# Mutations in a nanobody designed against a CoA-binding domain

The target is a CoA-binding domain-containing protein from Bacteroidota. The site is a largely nonpolar surface formed by helices near both ends of the chain and their neighboring loops.

Target sequence: MKRTLIIGASVNPSRYANIAANKLVAFGHQILLLGLKKGTLLGETIQTEKVNWENVDTVTLYINPTRQPEYYDYIISLNPKRVIFNPGTENAEFQSILLSKNIIPVEACTLVMLVTGQY

Starting nanobody sequence: QVQLQQSGGGLVQAGGSLRLSCAASGRLSRDDFVGWFRQAPGKEREFVGGILNLFGAITYADSVRGRFTISRDDAKATVYLQMNSLKPEDTAVYYCATIDLRSLIPPGRQFDIWGQGTQVTVSS

Here is the predicted structure of the unmutated complex.
């Protein structure tokens, strides 16, 4: 079980972040949700503020690179083991920063990792 | 329903190369992931690598990274597995399979559609 923060969470079922929340729970992972609009998904609240959660194993990004800089310090402060850059979210600058903080950057699709047993 | 037809495979000496093909009988959606799996006698089926139709994102299992390459031909609705530097431990029946990533199918049955399987035998 890997406690996972989804950044870019949405109640819109057409969004990959929404599908990722559903699959993460179906595969037995706890989810934490941060997004632009408040809502409820799988019994969890989508927070619009940067909550200081404990024991975050994985952060998975569903926000484009231009929106990522405002999250650098926050994500580092959570000290996750890894940060997943889903397709379209790749950010060489942030990946370099994460490496310098001993946080593993992973370029991968979260859904693919789940269905292939690589999560 | 889409059907997957495999071709390629056979017997090859260690260090050799083979190319497997997985042709879809119909149109795959952008949310479809096409994966390659293999199963050696007496072992569990294992993931080899695959490609997400959206963005063409490719992933590999660690055991084949750097030796196997995945590509696709959209006009032929075909995904290829190029296997280089083959080792005897790569001997297995190879399967392609597809899944709609939006599917909420239980974790034990993620892939809906499977190809028929292709034997690859690597002699020492």
């Amino acid at each position: 079980m890997k406690r996972t923060l989804i950044i870019g969470a949405s109640v819109n079922p057409s969004r990959y972040a929404n599908i990722a929340a559903n699959k993460l729970v179906a595969f037995g992972h706890q989810i934490l949700l941060l997004g632009l609009k408040k809502g409820t998904l799988l019994g969890e609240t989508i927070q619009t503020e940067k909550v200081n959660w404990e024991n975050v194993d994985t952060v998975t990004l569903y926000i484009n690179p231009t929106r990522q800089p405002e999250y650098y310090d926050y994500i580092i402060s959570l000290n996750p083991k890894r940060v997943i850059f889903n397709p379209g979210t790749e950010n060489a600058e942030f990946q370099s920063i994460l490496l310098s903080k001993n946080i593993i950057p992973v370029e991968a699709c979260t859904l693919v990792m789940l269905v292939t047993g690589q999560y | 329903q889409v059907q997957l037809q495999q071709s390629g495979g056979g017997l090859v000496q260690a260090g050799g190369s083979l190319r497997l093909s997985c042709a879809a009988s119909g149109r795959l959606s952008r949310d479809d992931f096409v994966g390659w799996f293999r199963q050696a006698p007496g072992k569990e089926r294992e993931f080899v690598g695959g490609i997400l139709n959206l963005f063409g994102a490719i992933t590999y299992a660690d055991s084949v990274r750097g030796r196997f390459t995945i590509s696709r031909d959209d006009a032929k609705a075909t995904v290829y597995l190029q296997m280089n530097s083959l080792k005897p431990e790569d001997t297995a029946v190879y399967y392609c399979a597809t899944i709609d990533l939006r599917s909420l199918i239980p974790p034990g049955r993620q892939f809906d559609i499977w190809g028929q399987g292709t034997q690859v035998t690597v002699s020492s």

Both chains are numbered sequentially, without an antibody numbering scheme. All structures and binding outcomes here are computed, not measured. Each mutant is compared with the parent, the best design up to that point. Mutations are always in the nanobody.

## 1. Positions 30, 57 and 58

Arg30 to Pro in CDR1, with Ala57 to Ser and Ile58 to Thr in CDR2, leaves predicted affinity about the same. Of the original residues, only Ala57 grazes the target, at Pro87, and no replacement makes a lasting contact. The parent is kept.

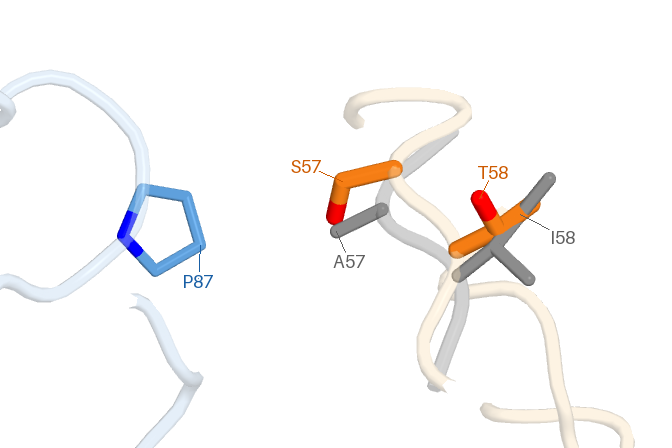
Ala57 to Ser and Ile58 to Thr near target Pro87, with old side chains gray, new ones orange and target residues blue. Dashes in these pictures mark polar contacts in a single prediction; the description keeps to bonds found in a majority of the models.

## 2. Positions 52 and 54

With Leu52 to Met and Leu54 to Arg in CDR2, predicted affinity increases. Leu52 only brushes target Cys109, whereas the longer, flexible methionine lies against target Pro87, Cys109 and Val112. Arg54 touches target Tyr16 less than the leucine does. Better nonpolar packing by Met52 is a plausible cause, though the mutations are not separated. This mutant becomes the parent.

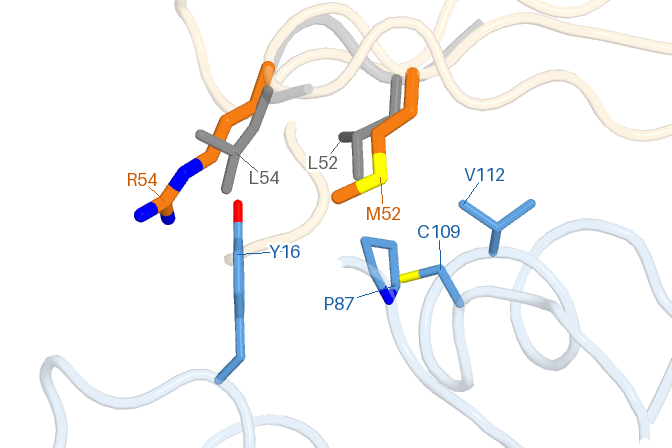
Leu52 to Met and Leu54 to Arg, with target Tyr16, Pro87, Cys109 and Val112.

## 3. Position 57

Ala57 to Tyr in CDR2 is predicted to be advantageous. Alanine scarcely reaches target Pro87, while tyrosine covers target Pro87, Ala108, Cys109 and Val112 and hydrogen-bonds to the Cys109 backbone. The large ring appears to fill a nonpolar patch, outweighing the nanobody's lost contact between Met52 and that cysteine. Tyr57 is carried forward.

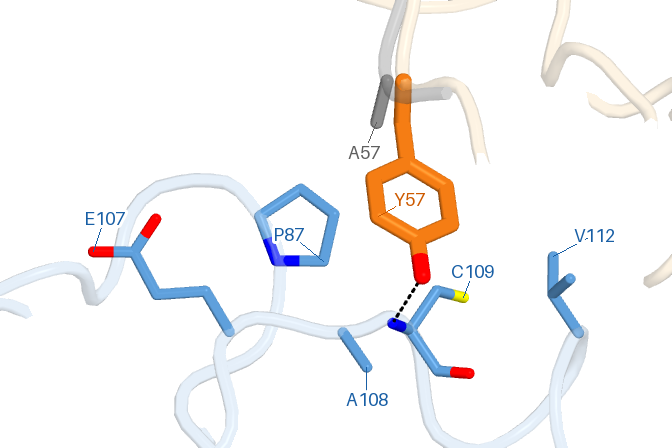
Ala57 to Tyr beside target Pro87, Ala108, Cys109 and Val112.

## 4. Positions 57 and 103

Combining Tyr57 to Ala with Ser103 to Ala in CDR3 decreases predicted affinity. Ala103 keeps the backbone hydrogen bond to target Lys23, so the likelier cause is the loss of the tyrosine's packing and hydrogen bond. Nanobody Met52 shifts toward the vacated patch but evidently cannot compensate. The parent stands.

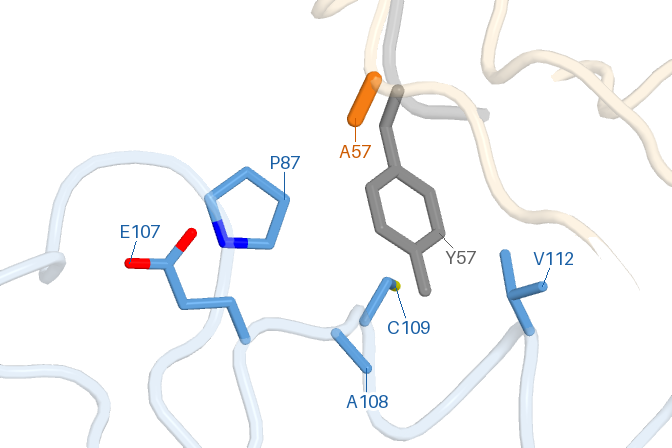
Tyr57 to Ala, with target Pro87, Ala108, Cys109 and Val112.

## 5. Positions 57, 102 and 110

A mutant carrying Tyr57 to Val, Arg102 to Trp and Gln110 to Trp is far less likely to bind, by the model, and is discarded. Valine is nonpolar but short, and just skims target Pro87. In CDR3, Trp102 spreads over target Ser14, Arg15, Tyr16 and Ile19 but lacks the arginine's hydrogen bond to the Ser14 backbone. Trp110 adds target Lys23 to its contacts with Phe27 and Val115. The extra bulk either fails to offset the losses or adds to them.

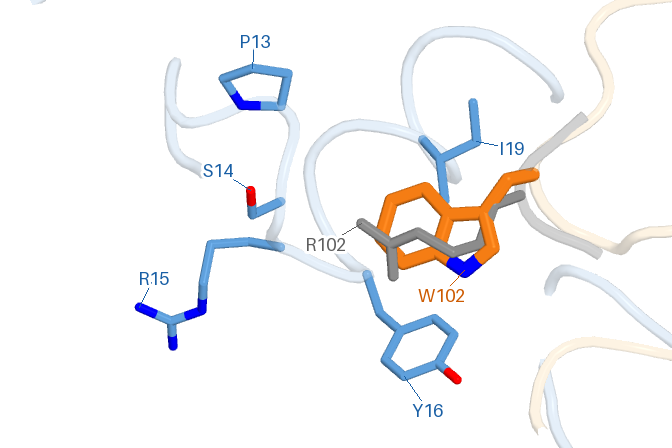
Arg102 to Trp beside target Ser14, Arg15, Tyr16 and Ile19.

## 6. Position 105

Ile105 to Leu in CDR3 is predicted to be tolerated, without gain. Neither isomer stays in contact with the target, which probably explains the indifference. Ile105 remains.

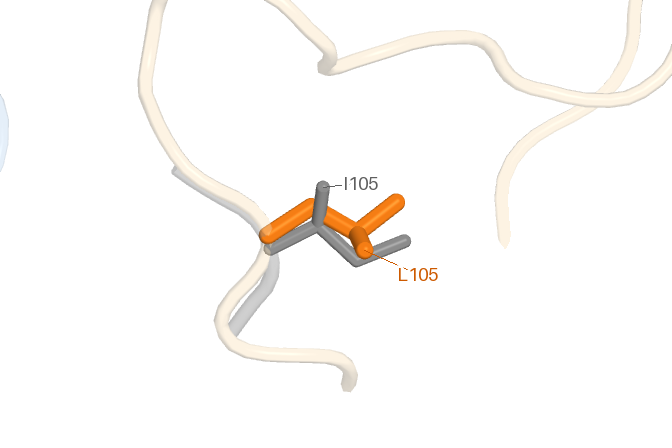
Ile105 to Leu, with no target residue near enough to draw.

## 7. Positions 52, 57 and 103

Predicted affinity decreases sharply with Met52 to Leu, Tyr57 to Arg and Ser103 to Leu. Arg57 touches target Pro87 and forms a salt bridge with target Glu90, but gives up Ala108, Cys109 and Val112. Position 52 trades target Tyr16 for Cys109, and Leu103 preserves its backbone bond. An exposed ion pair seems a poor substitute for buried aromatic surface, though the other mutations may contribute. None is retained.

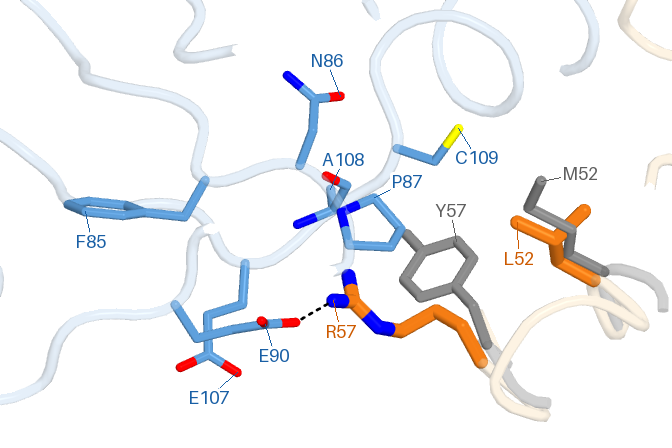
Tyr57 to Arg and Met52 to Leu near target Pro87, Glu90 and Cys109.

## 8. Positions 57 and 101

Tyr57 to Phe together with Leu101 to Val in CDR3 is predicted to be damaging. Phenylalanine still covers target Ala108, Cys109 and Val112 but loses the hydrogen bond and the Pro87 contact. The shorter Val101 keeps target Leu111 and gains a backbone bond to target Lys23, yet no longer reaches Val112. Either trimmed side chain could be responsible, and the parent is unchanged.

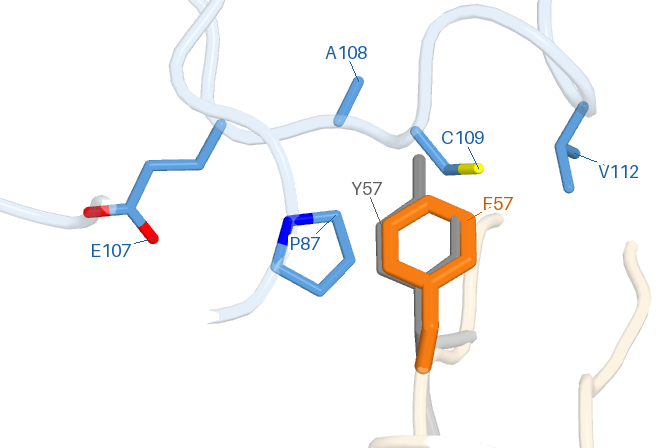
Tyr57 to Phe, with target Pro87, Ala108, Cys109 and Val112.

## 9. Positions 57, 103 and 107

By the model, binding is less likely after Tyr57 to Asp, Ser103 to Thr and Pro107 to Asp. Asp57 abandons the nonpolar patch and brings a negative charge close to target Glu90. In CDR3, Asp107 loses the proline's fit against target Ala26 and Phe27, while Thr103 keeps its backbone bond. Both aspartates look ill suited to these surfaces, and the mutant is dropped.

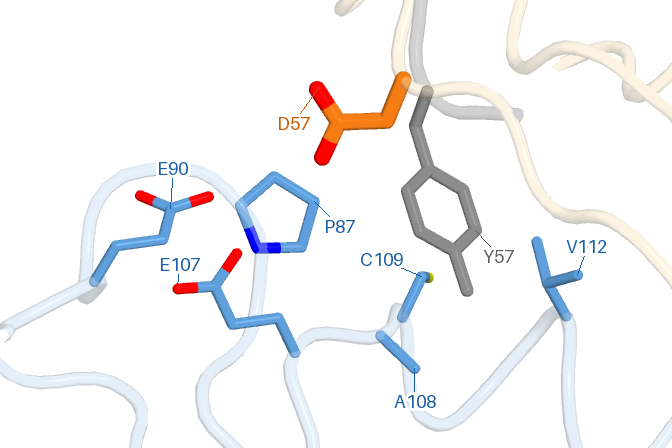
Tyr57 to Asp near target Pro87, Glu90, Cys109 and Val112.

## 10. Positions 33 and 54

Phe33 to Tyr in CDR1, paired with Arg54 to Ser, decreases predicted affinity. Tyr33 meets target Val112 and Thr116 just as phenylalanine does, while Ser54 retains little of the arginine's contact with target Tyr16. That loss or a poorly accommodated hydroxyl at 33 might matter, but the contacts do not settle it. The parent is kept.

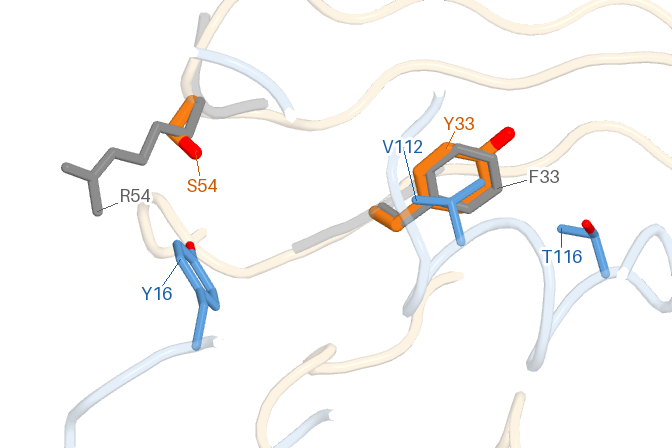
Phe33 to Tyr and Arg54 to Ser, with target Tyr16, Val112 and Thr116.

## 11. Position 103

Alone, Ser103 to Leu has essentially no effect on predicted affinity and is not adopted. The bond to target Lys23 uses the nanobody backbone, so it survives the exchange. This suggests that the damage in mutant 7 arises at positions 52 or 57.

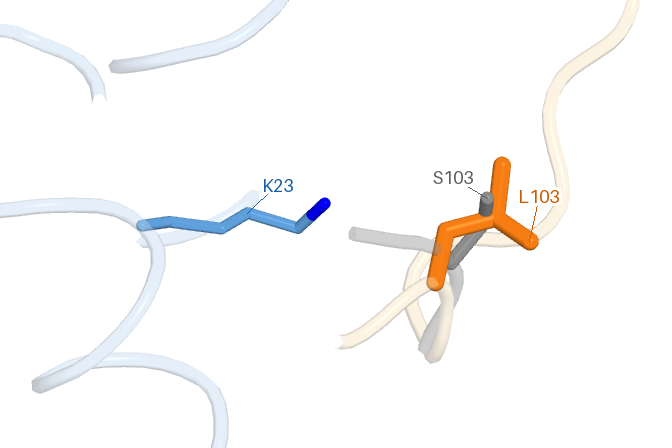
Ser103 to Leu beside target Lys23.

## 12. Positions 31 and 54

Asp31 to Gly in CDR1 and Arg54 to Gly are predicted to be tolerated together. The aspartate's hydrogen bond to target Tyr16 disappears, as does the arginine's packing there, while nanobody Met52 gains target Cys109. Neither side chain seems essential, which casts more suspicion on Tyr33 in mutant 10. The parent stays.

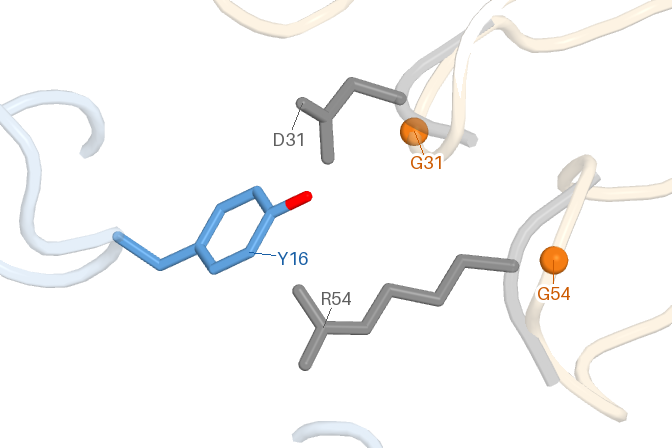
Asp31 to Gly and Arg54 to Gly around target Tyr16.

## 13. Position 55

Predicted affinity holds steady with Phe55 to Met in CDR2. Both side chains rest against target Pro87, so a flexible nonpolar group apparently serves as well as a ring. Phe55 is retained.

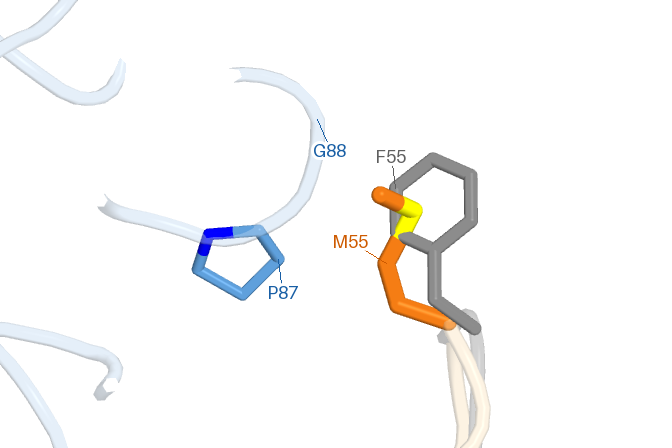
Phe55 to Met next to target Pro87 and Gly88.

## 14. Positions 32, 99 and 104

Asp32 to Ser in CDR1, with Ile99 to Ala and Leu104 to Asn in CDR3, increases predicted affinity. No new residue makes a persistent target contact. Indeed, Leu104's contact with target Asn22 and Ile99's faint one with target Val115 are lost. Elsewhere in the nanobody, Met52 gains target Cys109 and Val112, and Leu101 gains target Val115. The loops may settle more favorably, but no single mutation can be credited. All three enter the parent.

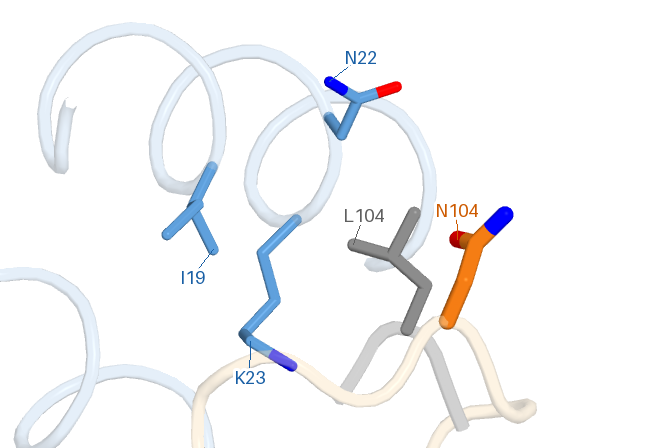
Leu104 to Asn near target Ile19, Asn22 and Lys23.

## 15. Positions 103 and 111

Ser103 to Ala and Phe111 to Tyr, both in CDR3, are predicted to be neutral. Ala103 maintains its backbone bond. Tyr111 keeps the ring against target Val115 and adds a hydrogen bond to its backbone, perhaps offset by nanobody Leu101 losing target Val112. The parent is unchanged.

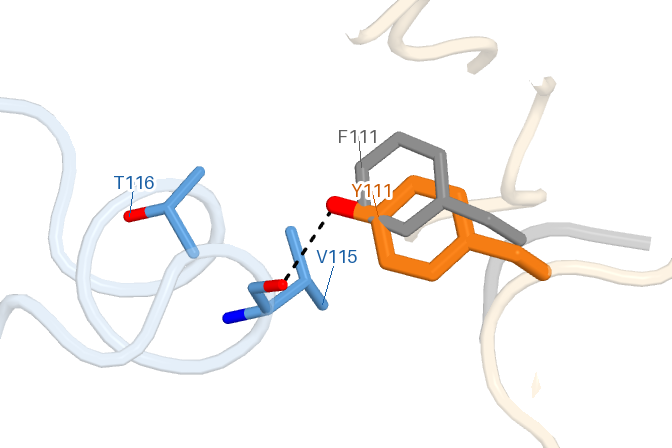
Phe111 to Tyr beside target Val115 and Thr116.

## 16. Positions 33, 100 and 111

The combination of Phe33 to Glu, Asp100 to Gly and Phe111 to Leu is predicted to be severely damaging. In the parent, the phenylalanines cover target Val112, Val115 and Thr116, and Asp100 grazes target Lys23. The mutant cannot be placed reliably, so its contacts are unknown. A charge facing nonpolar surface, a lost ring and a looser CDR3 are all possible causes. It is set aside.

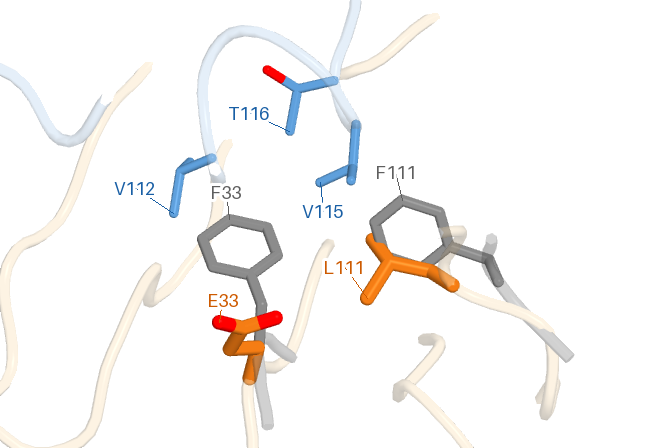
Phe33 to Glu and Phe111 to Leu, overlaid on the parent's pose, with target Val112, Val115 and Thr116.

## 17. Positions 31 and 111

With Asp31 to Arg and Phe111 to Gln, predicted affinity decreases steeply. Arg31 exchanges target Tyr16 for a hydrogen bond to the target Ser14 backbone, and Gln111 loses target Val115. Nanobody Gln110 also releases target Lys23 and Phe27, and nanobody Thr59 loses its bond to target Gln118. Removing the ring may unsettle this flank, although Arg31 could share the blame. The parent is kept.

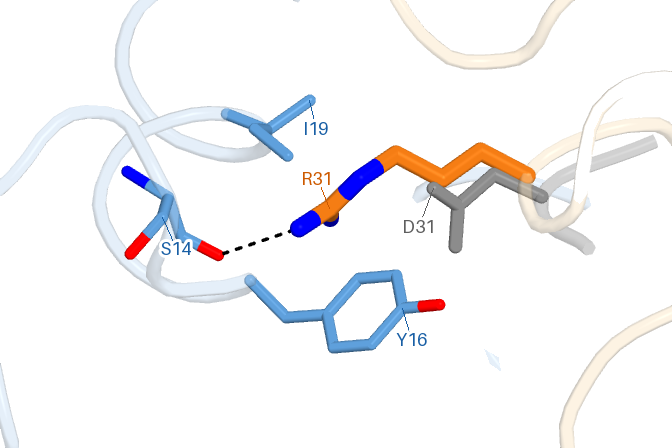
Asp31 to Arg near target Ser14, Tyr16 and Ile19.

## The resulting design

Mutant 14 is the best overall, with a confidently modelled interface and much higher predicted affinity than the start. It carries Asp32 to Ser, Leu52 to Met, Leu54 to Arg, Ala57 to Tyr, Ile99 to Ala and Leu104 to Asn.

Final sequence: QVQLQQSGGGLVQAGGSLRLSCAASGRLSRDSFVGWFRQAPGKEREFVGGIMNRFGYITYADSVRGRFTISRDDAKATVYLQMNSLKPEDTAVYYCATADLRSNIPPGRQFDIWGQGTQVTVSS

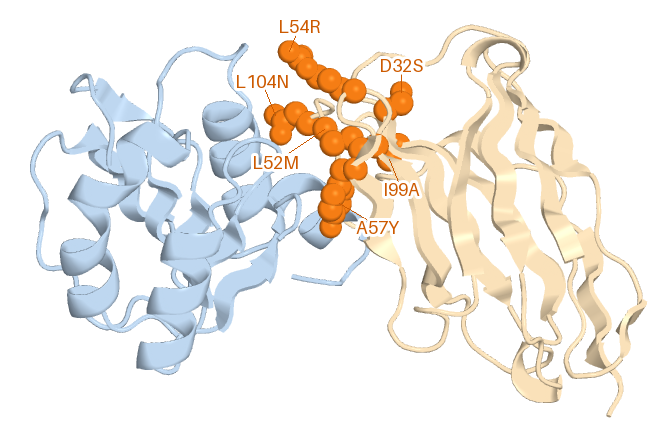
The final complex, with the target pale blue, the nanobody pale orange and side chains that differ from the start as orange spheres.

## What the predictions favor

The predictions favor nonpolar coverage of the target surface from Ala108 to Thr116. The clearest case is nanobody Tyr57, over target Ala108, Cys109 and Val112. It is advantageous alone, and every mutant that replaces it fares worse, albeit with other mutations present. Its hydrogen bond is absent from the final model, so ring packing may matter more. Nanobody Met52, Phe33 and Leu101 also converge on target Val112, and Phe or Tyr at nanobody position 111 covers target Val115.

Around this core, nanobody Pro107 and Gln110 meet target Phe27, Arg102 bonds to the target Ser14 backbone, and framework Phe47 lies against target Thr116 and Gln118. Nanobody position 103 binds target Lys23 through its backbone and accepts different side chains, while 55 accepts Phe or Met.

The predictions argue against small or charged residues at nanobody position 57, especially an acid near target Glu90. More tentatively, they disfavor replacing Phe33, shortening Leu101, charging position 107 or removing the ring at 111. Added bulk or a new salt bridge does not appear to repay lost packing in the core.